Biochemist: The starting design is an antibody Fv against an antibiotic biosynthesis monooxygenase from Devosia sp.

The target is: MSLEPVTIIARIAPKAGRTSQLREVLVAMVAPTNREAGCVVYNLHEHPGEDGPTYSFYEVWLSQAALDEHMKTAHVQGFIDRLEELVEGEIEIERIRLLNDN

The Fv is: VH: EVQLVESGGGLVQPGGSLRLSCAASGFNVRGYSMHWVRQAPGKGLEWVGWIRLKKGDTNYADSVKGRFTISADTSKNTAYLQMNSLRAEDTAVYYCARTVLLLSTGDGLSYIIAYWGQGTLVTVSS VL: DIQMTQSPSSLSASVGDRVTITCRASQDIGFALAWYQQKPGKAPKLLIYSADTLKSGVPSRFSGSGSGTDFTLTISSLQPEDFATYYCQQFINFPFTFGQGTKVEIK

Predicted structure:
């Protein structure tokens, strides 16, 4: 398992007519995720758009193992169980690398 | 309710071509990754390939690369497997499948196969 | 390509038995492993993902464990409806290879 920090951007589009329900579920994940020991950053964003808002998470995890544990939590599993109800299409996920020198 | 229905299977001679269809209902194919998986009679499952329509990318198993092409027609909500230069070892039931779940991997998050069609039989024989 | 090796190839067991099936990856795949059940004439059905996470609606007698290269599917008390062939699949790198399968038969 990698011990290097993992940085990802996840983009989520609501199903038609489900925007408010999706927003509520996504907001509800923020506090419990930030209590996870391996969570460094977990920020939820709303993006305006022509077809209504979409959402993104900017996430930083201490390691791949920390992200793996996040995926197993009750709050994430609860969201996964509602993906077909609330989310249009697949969640778009990008792994990115910090380039800042210090 | 997510449903996938394969069609287009049948008997074809070696070297021949066949196009399989995967009609989807309950979701728009444009938003999802679609897989093809095959199973030779009495044998195990073999991953054939994958398409992600939103980004326009594909990937194929080496055994079919250059011979098979995965595509989709979003207006018909249907994915396709074009099979060319067929060989006897391509004889199998072909399943189309859709991803659904997030899976953590060594490079972040990924989707896994959860919804399967019923399969369509392709027999390559002289 | 990552090779997935299951054992045993087949087994016979009685209703109520504890059944254990193993899957070994040729490379470290972390937790990127799923287990499927397939009954004759039917498409596979997802049981477990991320090595140990039970899919919603799957009976709790099914469990998964392991990480890296060695993984186990356990049925704690075999039921008549559990006769099937079980497959593991890795999702870390293309091609997303399956194990060769384990057939579970009633004694």
């Amino acid at each position: 398992m990698s011990l290097e920090p993992v940085t990802i951007i996840a983009r989520i589009a609501p199903k038609a007519g489900r925007t408010s329900q999706l927003r509520e579920v996504l907001v509800a994940m923020v506090a419990p995720t930030n209590r996870e020991a391996g969570c460094v950053v977990y920020n939820l964003h709303e993006h305006p758009g022509e077809d209504g808002p979409t959402y993104s998470f900017y996430e930083v995890w201490l390691s791949q193992a920390a992200l793996d544990e996040h995926m197993k939590t009750a709050h994430v599993q609860g969201f996964i169980d509602r993906l077909e109800e609330l989310v249009e299409g697949e969640i778009e996920i990008e792994r990115i690398r910090l380039l800042n020198d210090n | 309710e997510v449903q996938l229905v394969e069609s287009g299977g049948g008997l074809v001679q070696p070297g021949g071509s066949l196009r399989l269809s995967c009609a989807a209902s309950g979701f728009n194919v444009r938003g999802y990754s679609m897989h093809w998986v095959r199973q030779a009679p009495g044998k195990g499952l073999e991953w054939v390939g994958w398409i992600r329509l939103k980004k326009g990318d594909t990937n194929y198993a080496d055994s079919v690369k250059g011979r098979f092409t995965i595509s989709a027609d979003t207006s018909k909500n249907t994915a396709y497997l074009q099979m060319n230069s067929l060989r006897a070892e391509d004889t199998a039931v072909y399943y189309c499948a859709r991803t659904v779940l997030l899976l953590s991997t060594g490079d972040g998050l990924s989707y896994i196969i959860a919804y399967w069609g019923q399969g369509t039989l392709v027999t390559v024989s002289s | 390509d990552i090779q997935m090796t299951q054992s045993p190839s087949s087994l016979s067991a009685s209703v109520g038995d504890r059944v254990t099936i193993t899957c070994r990856a040729s490379q470290d795949i972390g937790f990127a492993l799923a287990w499927y059940q397939q009954k004759p004439g039917k498409a596979p059905k997802l049981l477990i993902y991320s090595a140990d996470t039970l899919k919603s609606g799957v009976p709790s007698r099914f469990s998964g464990s392991g990480s890296g290269t060695d993984f186990t599917l356990t049925i704690s008390s075999l039921q008549p409806e559990d006769f099937a062939t079980y497959y593991c699949q890795q999702f870390i790198n293309f091609p997303f290879t399956f194990g060769q399968g384990t057939k579970v038969e009633i004694k």

How does it sit?

Structural biologist: All structures and binding changes here are computed, not measured. Numbering runs sequentially along each chain, without an antibody scheme.

The heavy chain covers an acidic patch. Heavy Gly31, Ser33 and Thr99 hydrogen-bond to target Glu90, while heavy Arg98 and Lys54 form salt bridges with target Glu84 and Glu92, respectively. The light chain meets target Asp68, Lys72 and Gln77, all in helices. This design is our first reference.

Biochemist: Is heavy Gly31 to Asp with heavy Gly108 to Met predicted to bind better, worse or the same?

Structural biologist: Far worse, with no reliable pose. Heavy Gly31 makes a backbone hydrogen bond with target Glu90, so an acid there may be repelled, though the methionine could also contribute.

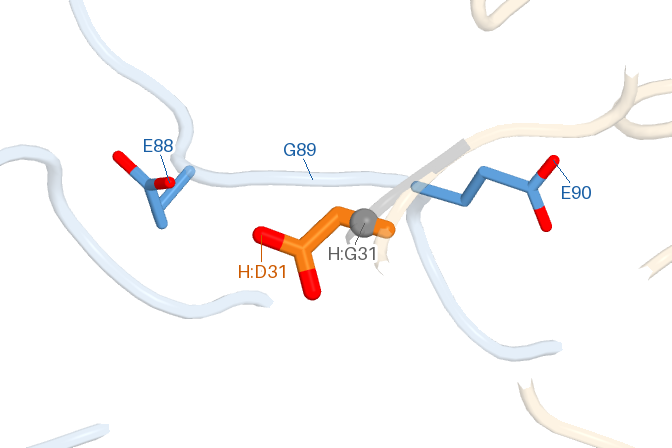
Heavy Gly31 to Asp, old in gray and new in orange, with target Glu88, Gly89 and Glu90 in blue. Throughout, dashed lines are the polar contacts of just the one model drawn; the text goes by what most predictions agree on, which may be fewer bonds.

Biochemist: Should we expect a downgrade from heavy Gly31 to His with heavy Tyr32 to Ser?

Structural biologist: Yes, a large one, and no convincing pose emerges. Serine removes the ring lying against target Gly89 and Glu90, and histidine may crowd the same loop.

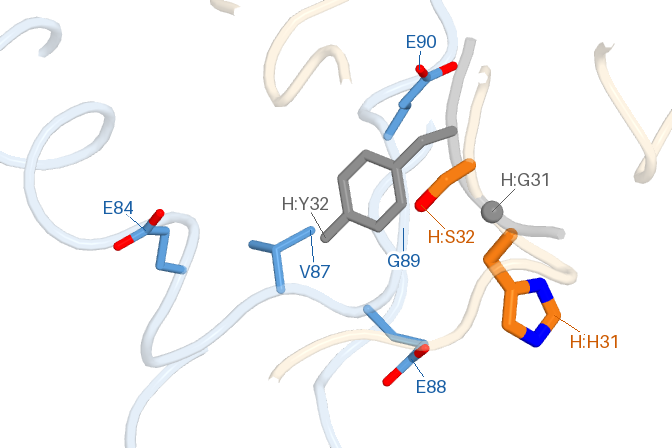
Heavy Gly31 to His and Tyr32 to Ser, with target Glu88, Gly89 and Glu90.

Biochemist: Does heavy Thr99 to Glu with light Thr53 to Ser strengthen or weaken predicted binding?

Structural biologist: It is predicted to weaken it. A hydrogen bond to target Glu90 gives way to a nearby negative charge, suggesting repulsion. Light 53 also loses its faint contact with target Lys72 and Gln77.

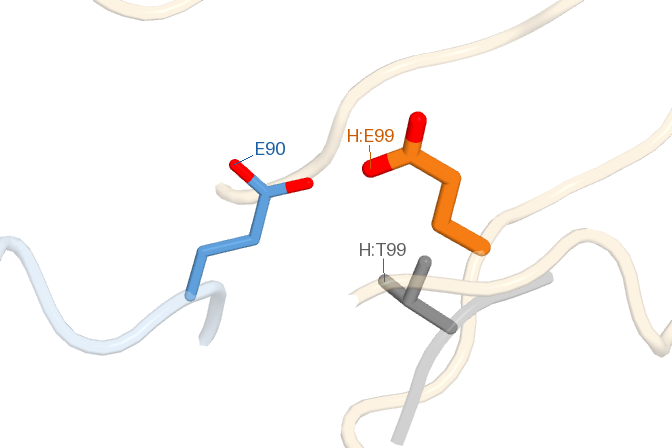
Heavy Thr99 to Glu, with target Glu90.

Biochemist: Do the predictions favor heavy Ser33 to Thr with heavy Lys54 to Ile?

Structural biologist: They disfavor it. Threonine keeps both hydrogen bonds to target Glu90, but isoleucine cannot form the salt bridge to target Glu92, which seems the likelier cost.

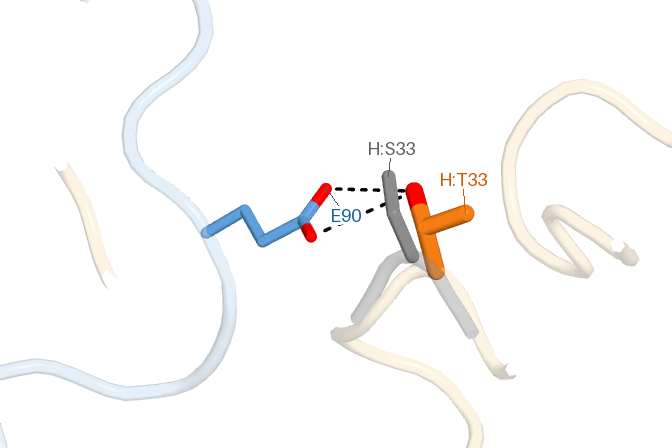
Heavy Ser33 to Thr, with target Glu90.

Biochemist: Does heavy Thr105 to Ser with heavy Gly106 to Ser retain, exceed or fall short of the reference's modelled binding?

Structural biologist: It roughly retains it. Heavy 105 loses its backbone hydrogen bond to target Gln64, apparently cheaply, while heavy 106 keeps its own to target Arg95.

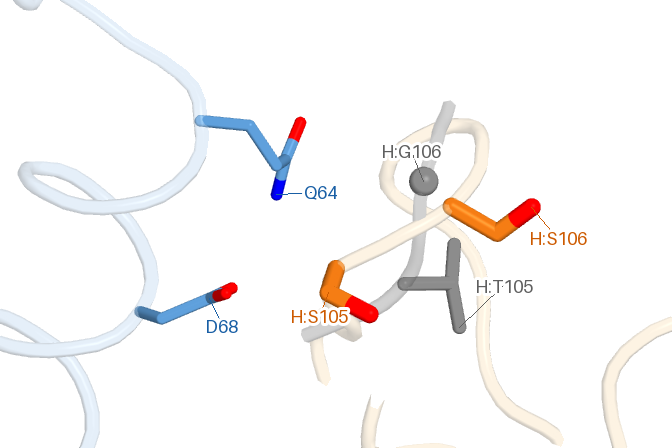
Heavy Thr105 to Ser and Gly106 to Ser, with target Gln64 and Asp68.

Biochemist: Is predicted binding better or worse with heavy Asn28 to Ser and heavy Tyr111 to His?

Structural biologist: About the same. Heavy 28 still grazes target Glu88. Histidine gives up tyrosine's packing against target Glu90 and its bond to the target Ile91 backbone; a new backbone hydrogen bond from heavy Ser104 to target Gln64 may compensate.

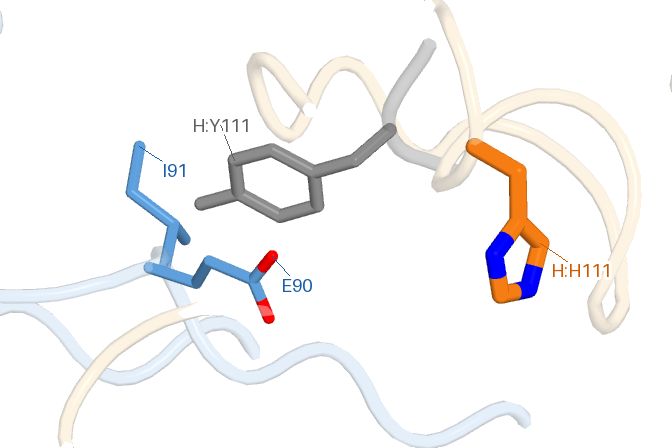
Heavy Tyr111 to His, with target Glu90 and Ile91.

Biochemist: Is heavy Thr105 to Pro with heavy Asp107 to Ser a predicted downgrade?

Structural biologist: Yes. Proline rests against target Lys72, but the pose shifts and backbone hydrogen bonds to target Gln64 and Arg95 disappear. Its rigid ring may reshape heavy CDR3.

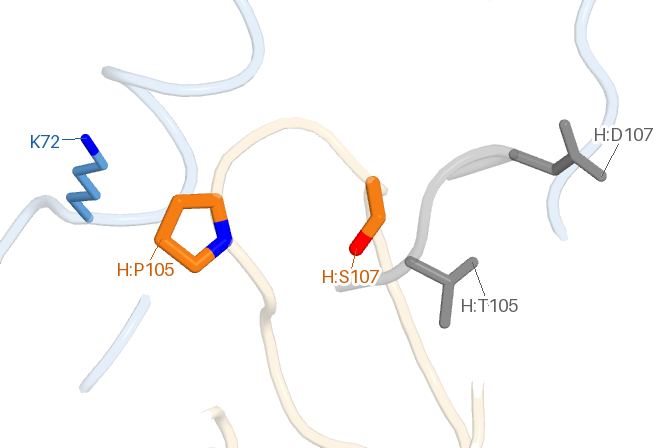
Heavy Thr105 to Pro and Asp107 to Ser, with target Lys72, the old binder overlaid on the new pose.

Biochemist: Should heavy Leu102 to Trp with light Phe31 to Ser strengthen or weaken binding?

Structural biologist: Neither; predicted binding hardly moves. Tryptophan lies along target Ile91, Glu92 and Ile93, where leucine made little contact. However, serine loses the packing against target Asp68 and Lys72, and heavy Leu109 leaves target Ile93. Gains and losses may cancel.

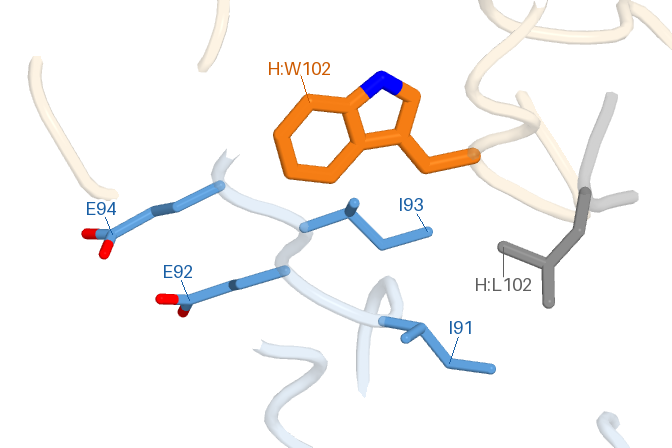
Heavy Leu102 to Trp, with target Ile91 through Glu94, the old binder overlaid on the new pose.

Biochemist: Does heavy Asp107 to Thr with light Thr53 to His favor or disfavor modelled binding?

Structural biologist: It does neither. Both positions only skim the target before and after, and losing heavy Gly106's bond to target Arg95 appears tolerable.

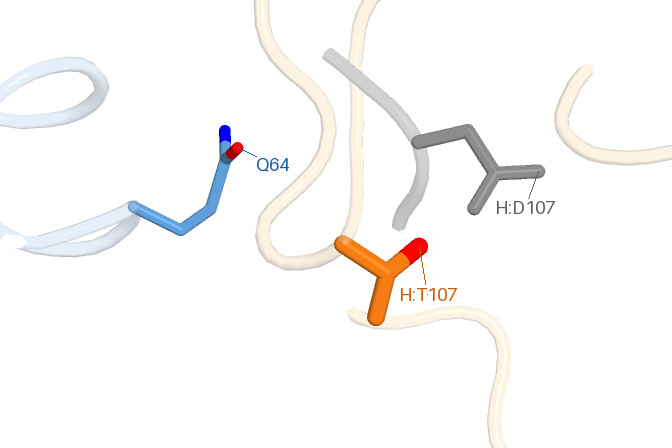
Heavy Asp107 to Thr, with target Gln64, the old binder overlaid on the new pose.

Biochemist: How does heavy Arg98 to Lys with light Tyr49 to His measure against the reference?

Structural biologist: Predicted binding falls far short, with no dependable pose. Arginine pairs with target Glu84, and tyrosine hydrogen-bonds to target Gln77. Lysine keeps the charge, so arginine's reach and geometry may matter, but either mutation could be responsible.

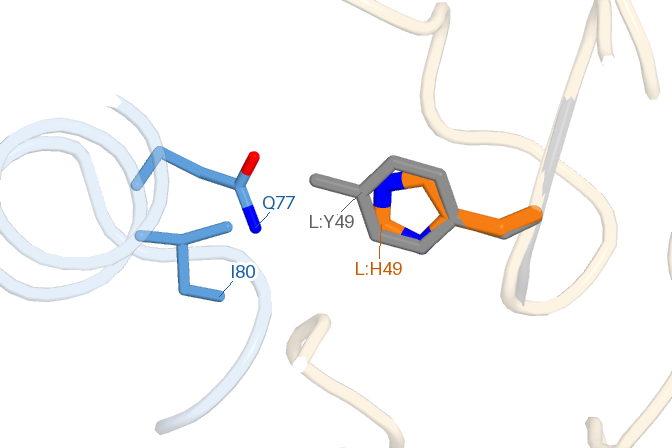
Light Tyr49 to His, with target Gln77 and Ile80, the variant overlaid on the earlier pose.

Biochemist: Is heavy Leu101 to His with heavy Leu109 to Asn expected to bind better, worse or the same?

Structural biologist: Worse. Histidine gains packing against target Leu83 and Glu84 and a bond to the target Gly89 backbone, but asparagine abandons target Ile93. Making two hydrophobic side chains polar may cost more than the new contacts return.

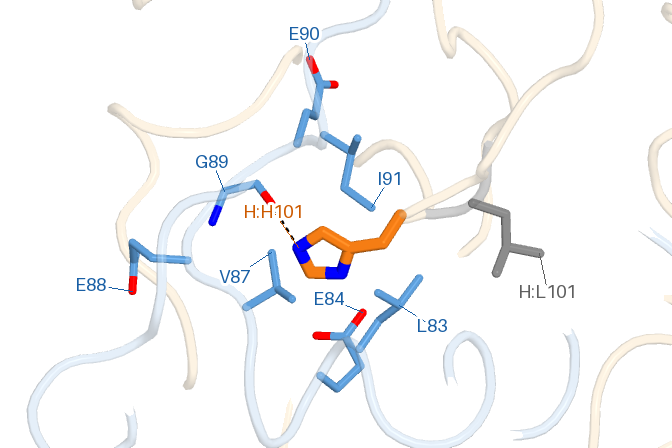
Heavy Leu101 to His, with target Leu83, Glu84 and Gly89, the old binder overlaid on the new pose.

Biochemist: Would heavy Asn28 to Arg with heavy Arg52 to Tyr count as a downgrade?

Structural biologist: No, a predicted upgrade, and it becomes the reference. Two marginal positions engage: heavy Arg28 lies against target Glu88 with a backbone hydrogen bond, and heavy Tyr52 hydrogen-bonds to target Glu92. The pose shifts, bringing heavy Leu101 onto target Leu83 while shedding some other heavy CDR3 contacts. Neither mutation can be credited alone.

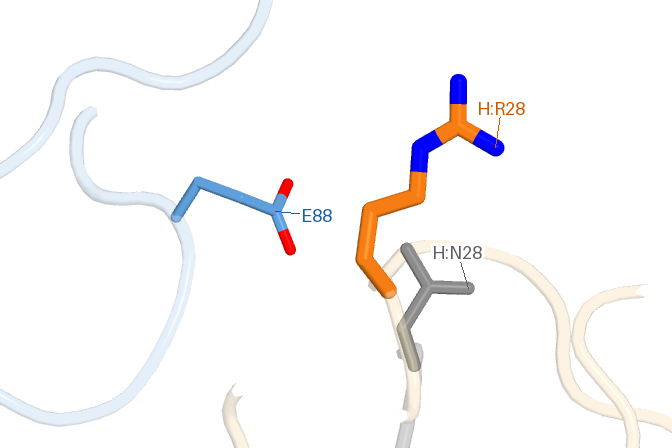
Heavy Asn28 to Arg, with target Glu88.

Biochemist: Does heavy Gly31 to Ala with heavy Tyr111 to Arg strengthen or weaken predicted binding?

Structural biologist: Neither, so the reference stands. Alanine preserves the backbone bond to target Glu90. Arginine trades tyrosine's contacts for a salt bridge to that glutamate, but the pose shifts and heavy Thr99 loses its hydrogen bond there, perhaps an even exchange.

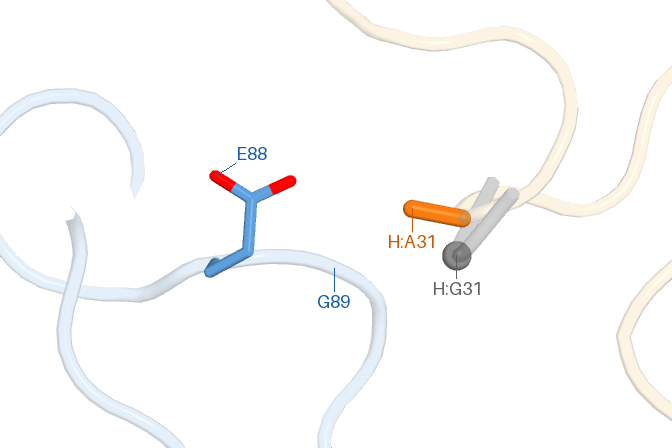
Heavy Gly31 to Ala, with target Glu88 and Gly89.

Biochemist: Is heavy Arg28 to Val with heavy Leu101 to Met favored or disfavored in the predictions?

Structural biologist: Neither. Valine still rests against target Glu88, without the backbone bond, so positive charge seems optional there. Methionine contacts target Ile80 instead of Leu83, swapping one hydrophobic partner for another.

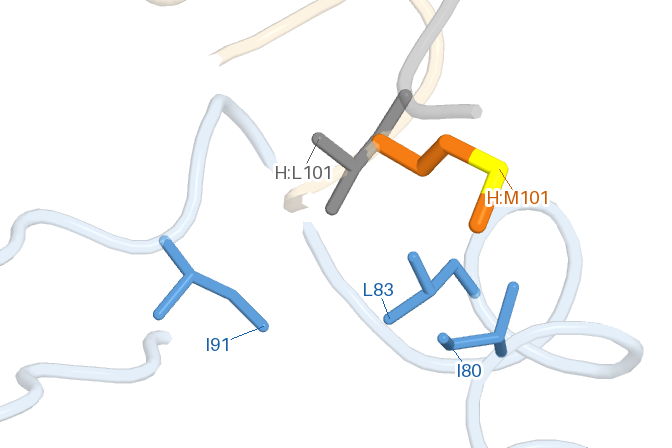
Heavy Leu101 to Met, with target Ile80, Leu83 and Ile91.

Biochemist: Does heavy Phe27 to Leu with heavy Leu101 to Ile match, exceed or trail the reference's computed binding?

Structural biologist: It trails far behind. Isoleucine loses target Leu83, and the shifted pose breaks heavy Lys55's salt bridge to target Glu92, although new ones form to target Glu88. Isoleucine's branching may fit poorly, or heavy Phe27, which scarcely meets the target, may support its own loop.

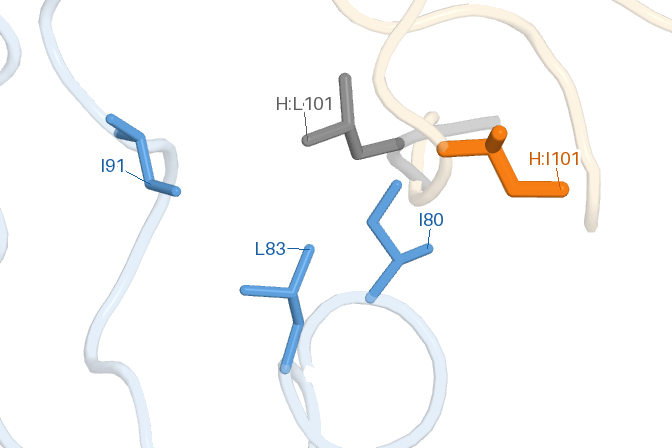
Heavy Leu101 to Ile, with target Ile80, Leu83 and Ile91.

Biochemist: Is the prediction better, worse or unchanged for heavy Ser33 to Tyr with heavy Arg98 to Trp?

Structural biologist: Far worse, with no trustworthy pose. Bulky aromatics replace the partners of target Glu90 and Glu84, plausibly crowding the first and leaving the second without a countercharge.

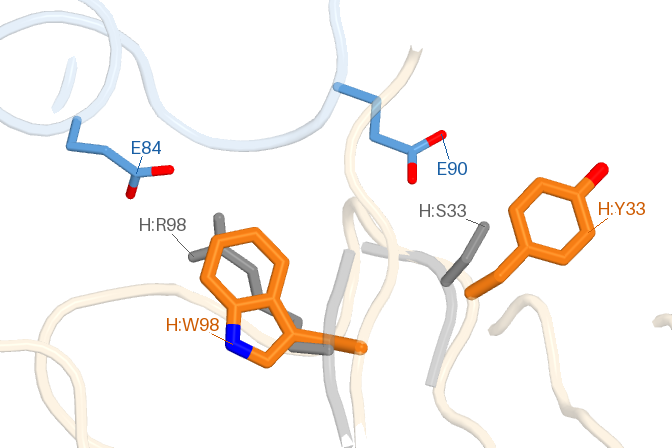
Heavy Ser33 to Tyr and Arg98 to Trp, with target Glu84 and Glu90, the variant overlaid on the earlier pose.

Biochemist: Is heavy Val100 to Phe with light Tyr49 to Gly a step down?

Structural biologist: No, a predicted step up, and it becomes the reference. Phenylalanine packs against target Glu84, which valine only brushes in the previous reference. Light 49 has no stable target contact before or after. The added packing may explain the gain, though the mutations are not separated.

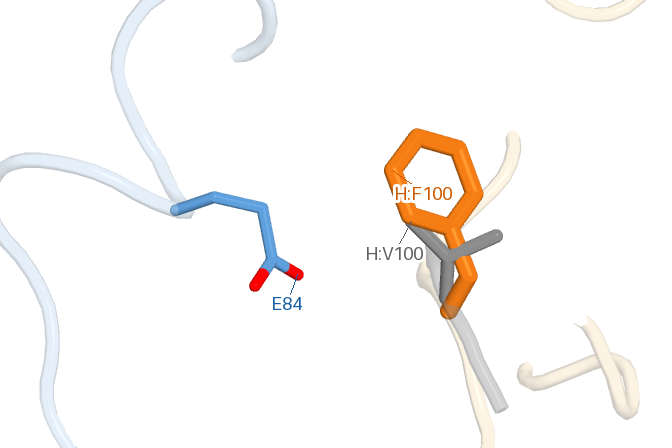
Heavy Val100 to Phe, with target Glu84.

Biochemist: Which design comes out best overall?

Structural biologist: This one: VH: EVQLVESGGGLVQPGGSLRLSCAASGFRVRGYSMHWVRQAPGKGLEWVGWIYLKKGDTNYADSVKGRFTISADTSKNTAYLQMNSLRAEDTAVYYCARTFLLLSTGDGLSYIIAYWGQGTLVTVSS VL: DIQMTQSPSSLSASVGDRVTITCRASQDIGFALAWYQQKPGKAPKLLIGSADTLKSGVPSRFSGSGSGTDFTLTISSLQPEDFATYYCQQFINFPFTFGQGTKVEIK

It carries heavy Asn28 to Arg, Arg52 to Tyr and Val100 to Phe, plus light Tyr49 to Gly. Its predicted binding is far better than the starting design's, with moderate confidence in the interface.

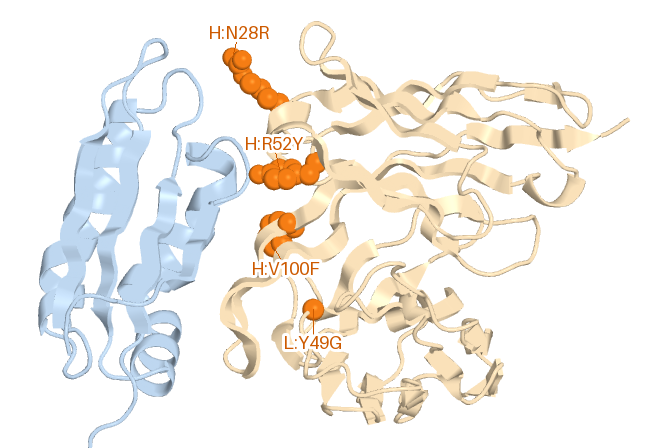
The final complex, target pale blue and binder pale orange, with side chains that differ from the start as orange spheres.

Biochemist: What does this target want from a binder?

Structural biologist: The predictions favor partners for its glutamates. For target Glu90, that means a small residue at heavy 31, Tyr32 alongside, and small hydroxyl side chains at heavy 33 and 99. Target Glu92 suits heavy Tyr52, Lys54 and Lys55; target Glu84 suits heavy Arg98 with an aromatic at heavy 100; and target Glu88 takes packing from heavy 28. Hydrophobic contact comes from leucine or methionine at heavy 101 and leucines at heavy 103 and 109.

Because mutations come in pairs, the cautions are inferences: avoid acids near target Glu90, bulk at heavy 31 or 33, replacing heavy Arg98 or Lys54, proline at heavy 105, and polar replacements for heavy Leu101 and Leu109.